Q: What is the target, and where is the site?

A: It is KhpA, a bacterial RNA-binding protein. The site spans helices, strands and loops, mixing hydrophobic patches with charged side chains. All structures and outcomes here are computed, with no experimental check.

Q: The target sequence is: MAEVNKSTIKTLIEYIATSLVEQPKSVKVRESHKENYTVMELSVSAEDLGKVIGKNGQTARAIRTLVNAAASKAGEKIIFEIKE

The starting antibody Fv is: VH: QVQLPESGPRLVKPSETLSLTCSVSGESINSPFFFWTWIRQHPGKGLEWIGNIYYNGDTDYSPSLKTRLTISIDTSKNQFYLRLNSATAADTAVYYCARFSLGVSGGDGSHYDKTVWGQGTTVTVSS VL: DIVMTQSPLSLPVTPGEPASISCRSSQSHDDSPDSLDLDWYLQKPGQSPQLLIYLASFRASGVPDRFSGSGSGTYFTLKISRVEAEDVGVYYCMQYVGDLLTFGQGTKVEIK

Predicted structure:
């Protein structure tokens, strides 16, 4: 089993988000499989959206960068999105 | 569908302020999921980024324009604005507004396009 | 201070043949592993730019699968497997680094 795969990347997103928010029990990551890529959708409580987006989107961009790097290492095509 | 028409005077005299409005329809500008952008294109040239504004009024400005540049937002009118002071002929260009997504999915599983562009408006700076 | 350099700047193509455009970032040697945040835009004659590819390799909605992107770090490529007449226009790469957006100079693709 590879050390980095879709499950590892999902856990990474969950760990980061639960570390940033005030309501970690509301953190969920949903996988949606498309024809040739996977969407990993982060949900948090409405009050915590600002914590995961960050000032001017800086936090969301950082999470996306880490997810893209991890996905590339795993040979996976993954898009990180935040649920509205 | 989201539309971003640009509007404002087509002719600006040198030393005056170039002012444009982007009117956003089909979506609220008051959202942490997007940022709003001005981009221009000089005649026969490529695209040049001007600056960004966020729903809370924070801005990012191109270093080359920063000293003359103000971008502002009015969430109650669903509009954002460009002001470029002390206009010169070098500011003659097509001006675009655009919406950029921070990677957002809708509550119903739909997805937003990363970028949506206005149609552009030509501004000429000439006496 | 990031400069995006495209090559070639002019690309005459024959319909049905492949085309390839490159984009190189001036990003320095010691930087982060995060170099997939690159977009490709097409500006067709008389139109606004429209997104083709984001995150180096993902096609935007409605973009035909003859368009593909690849690359990482400082070097990225857009390929058109079989050029069609509707593919003419100017292609731009764009990278978002820090608080700044930077476009390449553009590559003009024309039918010959």
């Amino acid at each position: 089993m590879a050390e980095v795969n879709k499950s590892t990347i999902k856990t990474l997103i969950e760990y980061i988000a639960t570390s940033l928010v005030e309501q970690p029990k509301s953190v969920k990551v949903r996988e949606s499989h498309k024809e040739n890529y996977t969407v990993m959708e982060l949900s948090v409580s409405a009050e915590d959206l600002g914590k995961v987006i960050g000032k001017n989107g800086q936090t969301a961009r950082a999470i996306r960068t880490l997810v893209n790097a991890a996905a590339s290492k795993a040979g996976e095509k993954i898009i990180f999105e935040i649920k509205e | 569908q989201v539309q971003l028409p640009e509007s404002g005077p087509r002719l600006v005299k040198p030393s005056e302020t170039l002012s444009l409005t982007c009117s956003v329809s089909g979506e609220s500008i008051n959202s942490p999921f997007f940022f709003w952008t001005w981009i221009r294109q000089h005649p026969g040239k490529g695209l040049e980024w001007i600056g960004n504004i966020y729903y809370n009024g924070d801005t990012d400005y191109s270093p080359s324009l920063k000293t003359r540049l103000t971008i502002s937002i009015d969430t109650s009118k669903n509009q954002f604005y460009l002001r470029l002071n002390s206009a010169t002929a070098a500011d003659t260009a097509v001006y675009y507004c655009a919406r950029f997504s921070l990677g957002v999915s809708g509550g119903d599983g739909s997805h937003y396009d990363k970028t949506v562009w206005g149609q552009g408006t030509t501004v000429t700076v000439s006496s | 201070d990031i400069v995006m350099t495209q090559s070639p700047l002019s690309l005459p193509v024959t319909p049905g043949e492949p085309a390839s455009i490159s984009c190189r970032s001036s990003q320095s040697h010691d930087d982060s592993p995060d170099s997939l945040d690159l977009d490709w835009y097409l500006q067709k004659p008389g139109q606004s730019p429209q997104l083709l590819i984001y995150l180096a390799s993902f096609r935007a909605s409605g973009v035909p699968d003859r368009f593909s992107g690849s690359g990482s770090g400082t070097y990225f490529t857009l390929k058109i497997s079989r050029v069609e007449a509707e593919d003419v226009g100017v292609y731009y790469c764009m990278q978002y680094v820090g608080d700044l957006l930077t476009f390449g100079q553009g590559t003009k693709v024309e039918i010959k």

How are residues named?

A: Numbering is sequential along each chain. Binder residues carry HC or LC, for heavy or light chain, and all others belong to the target.

Q: What does the first round, HC Leu102Asn with LC Pro33Leu, do?

A: It scores below the start, which remains the working design. In CDR-H3, HC Leu102 rests on Gly57 and makes a backbone hydrogen bond to Arg64, whereas the polar asparagine only grazes that surface. LC Leu33 settles against Ala69, but HC Tyr112 loses Glu84.

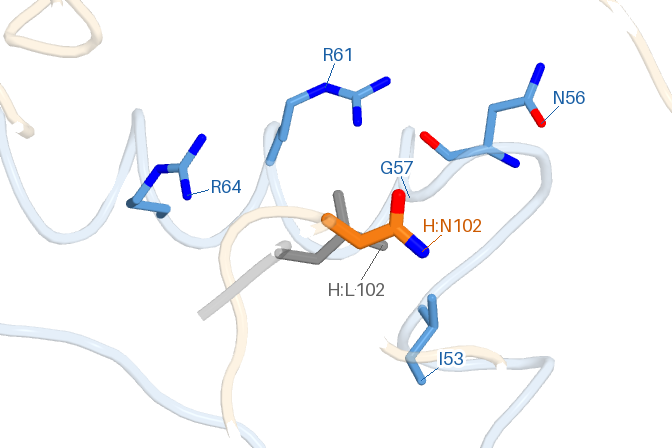
HC Leu102Asn near target Ile53, Gly57 and Arg64, with the old side chain gray, the new one orange and target residues blue. These views use one predicted model apiece and draw its polar contacts as dashes; the discussion ignores those that don't recur across predictions.

Q: What about HC Tyr54Phe/Gly107Phe/Gly109Glu with LC Arg59Tyr?

A: Predicted affinity is far lower, and the mutations are dropped. The binder cannot be placed reliably, so the cause is unclear. Of the original residues, only HC Tyr54 has a firm contact, with Asn56. Replacing two glycines may restrict how CDR-H3 bends.

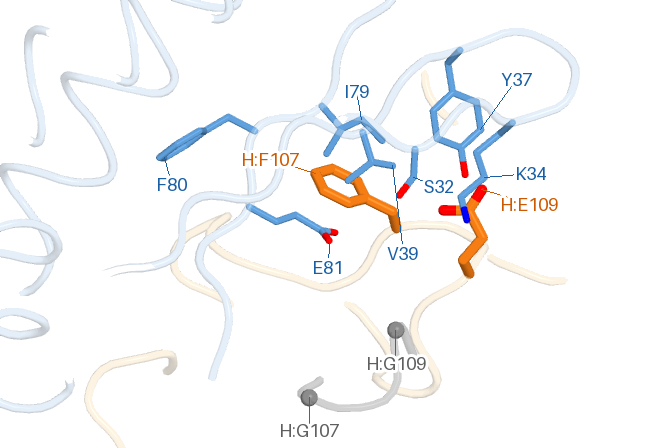
HC Gly107Phe/Gly109Glu laid onto the earlier pose, near target Tyr37, Val39 and Glu81.

Q: And LC Pro33Leu/Asp37Glu?

A: This scores above the start and becomes the working design. In CDR-L1, LC Pro33 only brushes Ala69, while leucine lies against helical Thr65. LC Asp37 has no stable contact, but glutamate, one carbon longer, forms a salt bridge with Arg64. LC Asp99 also pairs with Arg61. Acids plausibly suit this basic helix, though neither mutation is tested alone.

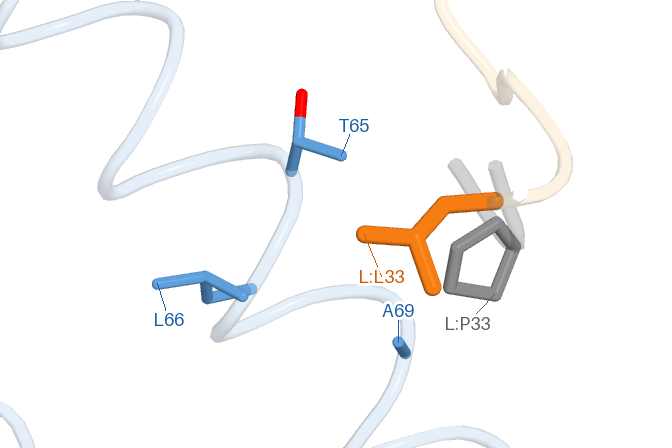
LC Pro33Leu beside target Thr65, Leu66 and Ala69.

Q: How does HC Phe33Trp/Leu102Phe fare?

A: It scores below the working design and is set aside. HC Phe33, in CDR-H1, touches Leu49, Ile53, Ile82 and Glu84, and tryptophan loses Ile82. HC Phe102 adds Asn56 to leucine's contacts, but HC Ser105 loosens against Glu41 and Glu81. The extra bulk may disturb the neighboring fit.

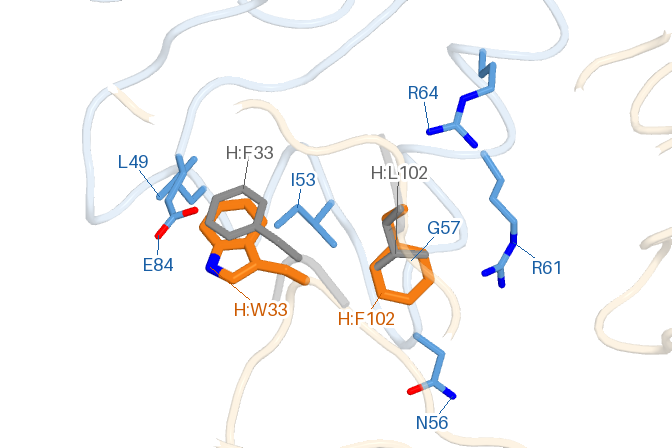
HC Phe33Trp/Leu102Phe among target Leu49, Ile53, Asn56 and Gly57.

Q: What comes of HC Gly107Glu/Tyr112Arg?

A: Predicted affinity falls, so neither is kept. HC Tyr112 lies against Glu84 and hydrogen-bonds to it, yet arginine, despite its complementary charge, finds no lasting partner. Nor does HC Glu107, where glycine skims Lys83 and Glu84. HC Ser105 also loses its backbone bond to Glu84.

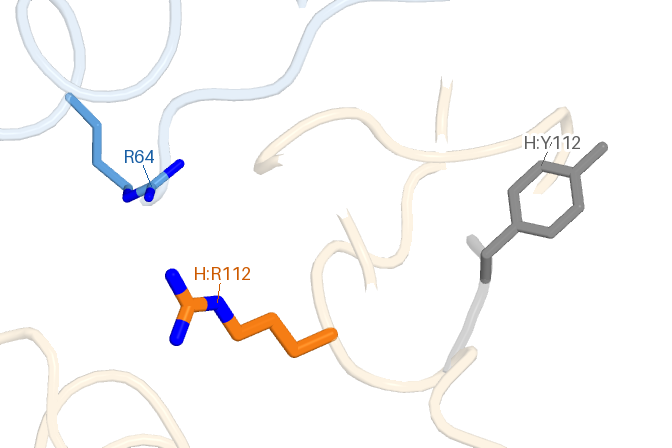
HC Tyr112Arg near target Arg64, with the old binder laid onto the new pose.

Q: What about HC Ser105Gly/Gly106Ser with LC Leu55Ile/Phe58Tyr?

A: The variant scores below the working design, which stands. Without its hydroxyl, HC position 105 loses hydrogen bonds to the strand residues Glu41 and Glu81, and HC Ser106 hardly reaches them. In CDR-L2, LC Ile55 gives up leucine's close fit against Arg64. LC Tyr58 adds a bond to the Ile78 backbone, apparently too little to compensate.

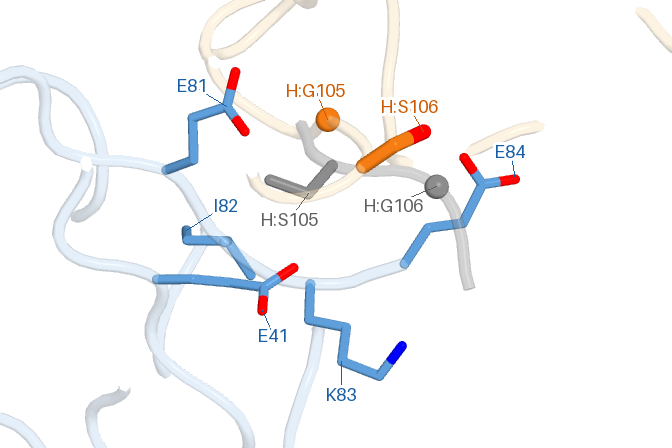
HC Ser105Gly/Gly106Ser beside target Glu41, Glu81 and Ile82.

Q: And HC Gly107Ser/Tyr112Trp?

A: It scores far below the working design and is discarded. HC Ser107 gains a backbone bond to Glu84, while HC Trp112 leaves tyrosine's partner, Glu84, for Arg64 and Glu81. HC Ser105 loses its close fit against Glu41. With several contacts gained, these changes do not readily explain so large a drop.

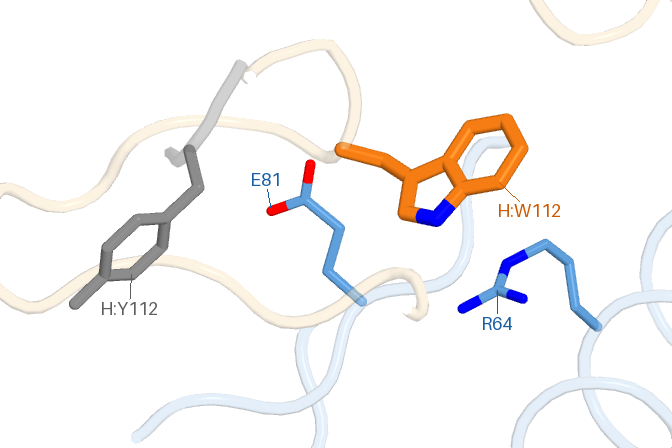
HC Tyr112Trp near target Arg64 and Glu81, with the old binder laid onto the new pose.

Q: What happens with HC Val104Thr/Gly109Ser and LC Tyr96Lys/Asp99Asn?

A: Predicted affinity is higher, and all four carry forward. HC Val104 touches only Glu84, while the similarly shaped threonine also meets Ile53 and Ile82. HC position 109 still has no steady contact. In CDR-L3, LC Lys96 gives up tyrosine's hold on Arg61, and LC Asn99 trades a salt bridge for hydrogen bonds to Arg61 and the Asn56 backbone. The gain cannot be assigned to one mutation.

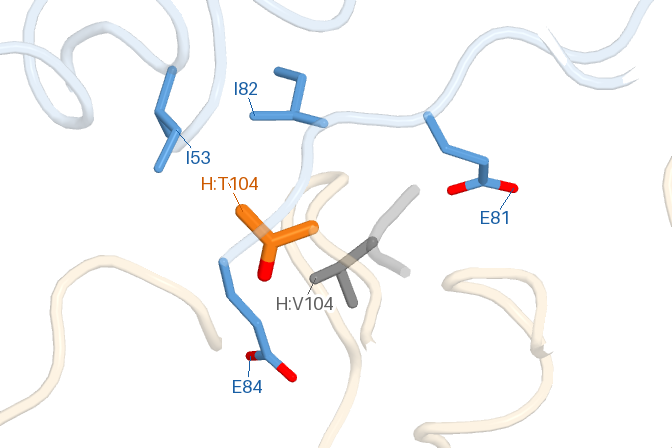
HC Val104Thr among target Ile53, Ile82 and Glu84.

Q: What does HC Thr104Lys/His111Glu do?

A: It scores above the working design and replaces it. HC Lys104 leaves the two isoleucines and forms a salt bridge with Glu84, the target's last residue. HC Pro32 and HC Phe33 regain Ile53 and Ile82, respectively. HC Glu111 loses histidine's contacts with Arg64 and Glu81, so the new charge pair is a plausible, though unisolated, source of the gain.

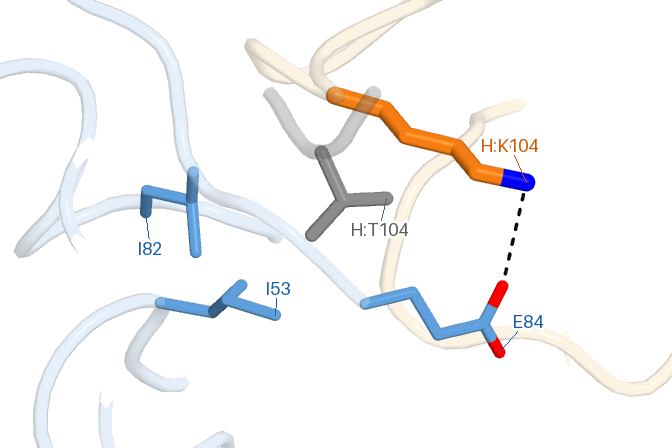
HC Thr104Lys beside target Ile53, Ile82 and Glu84.

Q: And HC Lys104Thr with LC Gly98Asp?

A: Predicted affinity is much lower, so the working design stays. HC Thr104 touches Ala60 and Ile82 but loses the Glu84 salt bridge, and HC Lys114 loses its own with Glu81. LC Asp98 pairs with Arg61, which glycine scarcely reaches, but that apparently cannot offset the losses.

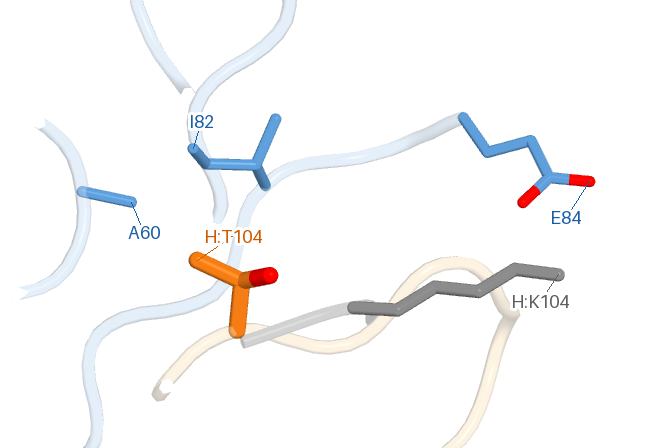
HC Lys104Thr near target Ala60, Ile82 and Glu84.

Q: How about LC Glu37Asp/Gly98Asn?

A: This scores far below the working design and is not adopted. The shorter LC Asp37 keeps the Arg64 salt bridge but no longer lies along that side chain. LC Asn98 hydrogen-bonds to Arg61. Both replacements of LC Gly98 accompany loss of the HC Leu102 bond to Arg64 and the HC Lys114 bridge, suggesting that a side chain here unsettles the interface.

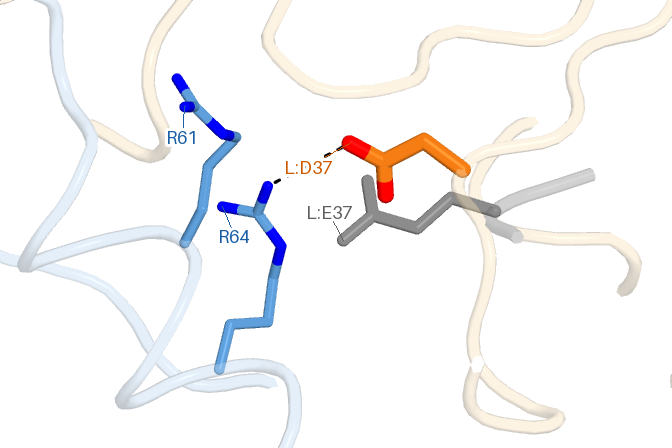
LC Glu37Asp beside target Arg61 and Arg64.

Q: What follows from HC Tyr54Glu with LC Leu33Val?

A: Predicted affinity drops sharply, and both are dropped. In CDR-H2, HC Glu54 keeps tyrosine's contact with Asn56 and bonds to its backbone, but nearby HC Asp58 loses its bonds to Lys55 and Asn56. LC Leu33 lies against Thr65 and Leu66, and valine, perhaps too short, holds neither.

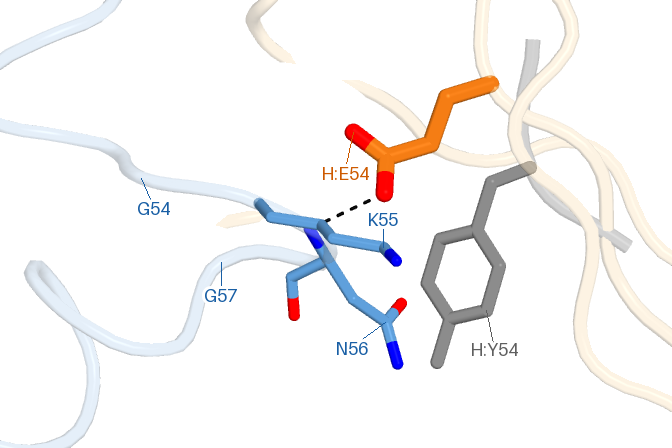
HC Tyr54Glu beside target Lys55, Asn56 and Gly57.

Q: And HC Asn56Asp/Lys104Thr with LC Leu33Ile/Glu37Asp?

A: It scores below the working design, which is retained. The pose shifts, and HC Asp56 swaps a hydrogen bond to target Asn56 for a salt bridge with Lys55. HC Thr104 meets both isoleucines again but offers Glu84 a hydrogen bond instead of a charge. LC Ile33 and LC Asp37 both lose the helix. Since isoleucine matches leucine in size, shape may matter at LC position 33.

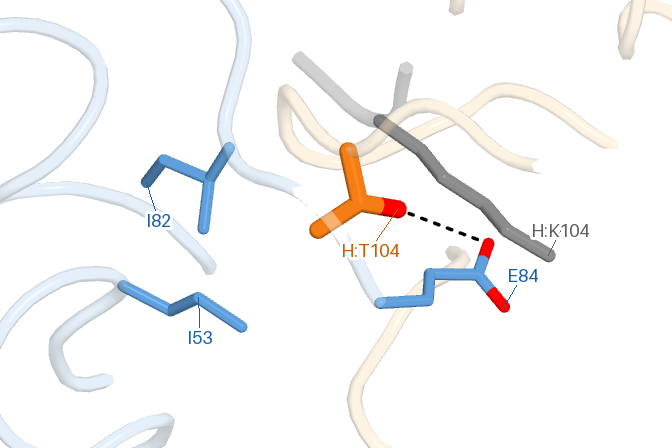
HC Lys104Thr among target Ile53, Ile82 and Glu84.

Q: What about HC Phe33Ser/Leu102Val/Gly106Glu with LC Phe58Asn?

A: Predicted affinity is far lower, and none is kept. No trustworthy pose emerges, so any explanation is inference. The mutations remove the HC Phe33 ring from the Leu49 and Ile53 patch, and the LC Phe58 ring from Tyr37, Lys77, Ile78 and Ile79. They also shorten HC Leu102 and put an acid near Glu81.

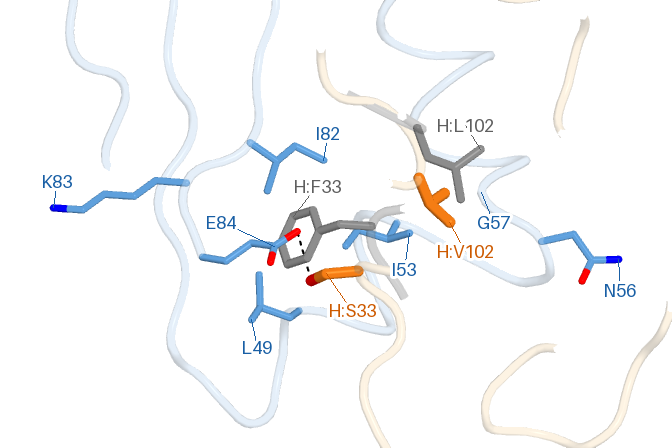
HC Phe33Ser/Leu102Val near target Leu49, Ile53, Asn56 and Gly57.

Q: How does HC Pro32Met/Tyr54Leu fare?

A: It scores well below the working design, a large loss, and is set aside. HC Met32 adds Leu49 to proline's contact with Ile53, and HC Leu54 still touches Asn56. However, HC Asp58 loses its hydrogen bond to Asn56, HC Leu102 leaves that residue, and the HC Lys114 bridge breaks. Proline's rigidity or tyrosine's ring may help position the surrounding loops.

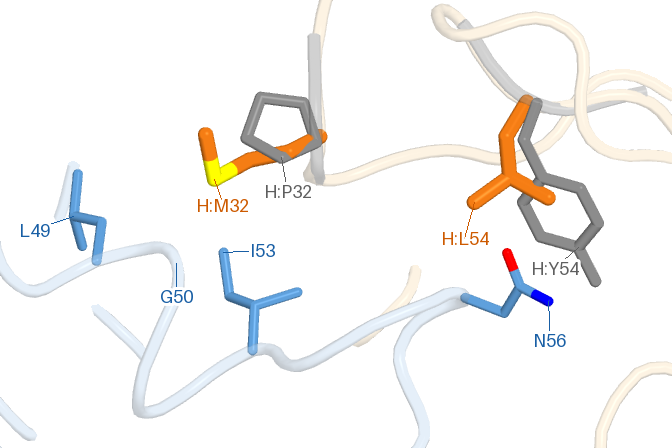
HC Pro32Met/Tyr54Leu near target Leu49, Ile53 and Asn56.

Q: Which design is best overall?

A: The one from round nine, which scores far above the start and has a confidently predicted interface. It carries HC Val104Lys/Gly109Ser/His111Glu and LC Pro33Leu/Asp37Glu/Tyr96Lys/Asp99Asn.

Its sequence is: VH: QVQLPESGPRLVKPSETLSLTCSVSGESINSPFFFWTWIRQHPGKGLEWIGNIYYNGDTDYSPSLKTRLTISIDTSKNQFYLRLNSATAADTAVYYCARFSLGKSGGDSSEYDKTVWGQGTTVTVSS VL: DIVMTQSPLSLPVTPGEPASISCRSSQSHDDSLDSLELDWYLQKPGQSPQLLIYLASFRASGVPDRFSGSGSGTYFTLKISRVEAEDVGVYYCMQKVGNLLTFGQGTKVEIK

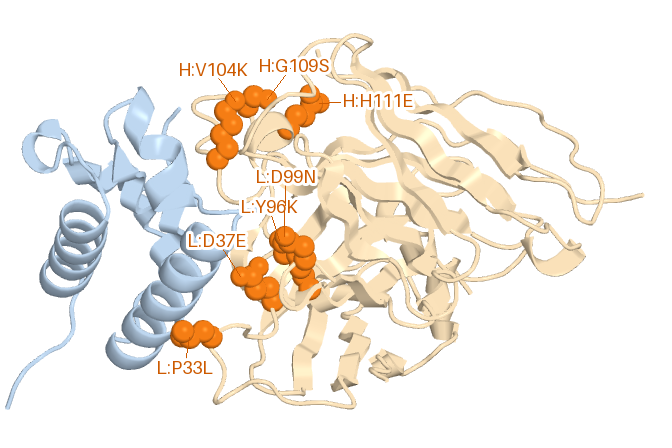
The final complex, with the target pale blue, the binder pale orange and side chains that differ from the start as orange spheres.

Q: What does this target want from a binder?

A: The predictions favor two aromatic anchors: HC Phe33 on Leu49, Ile53 and Ile82, beside HC Pro32, and LC Phe58 around Tyr37 and Ile79. They favor leucine at HC position 102 against Asn56 and Gly57, at LC position 33 against Thr65 and Leu66, and at LC position 55 against Arg64.

Charges should match locally, with HC Lys104 at Glu84, HC Lys114 at Glu81, LC Glu37 at Arg64 and HC Asp58 at Lys55. HC Gly103 and HC Ser105 pair with the Ile82 backbone, the serine also bonds to Glu41, and HC Tyr54 covers Asn56. LC Lys96 sits near the like-charged Arg64, so it may be merely tolerated.

The predictions argue against shortening LC Glu37, putting valine or isoleucine at LC position 33, changing the anchors, or replacing HC Tyr54, HC Gly107 or LC Gly98. Because mutations always come in groups, each preference is an inference, but a new contact repeatedly fails to pay off when established ones are lost.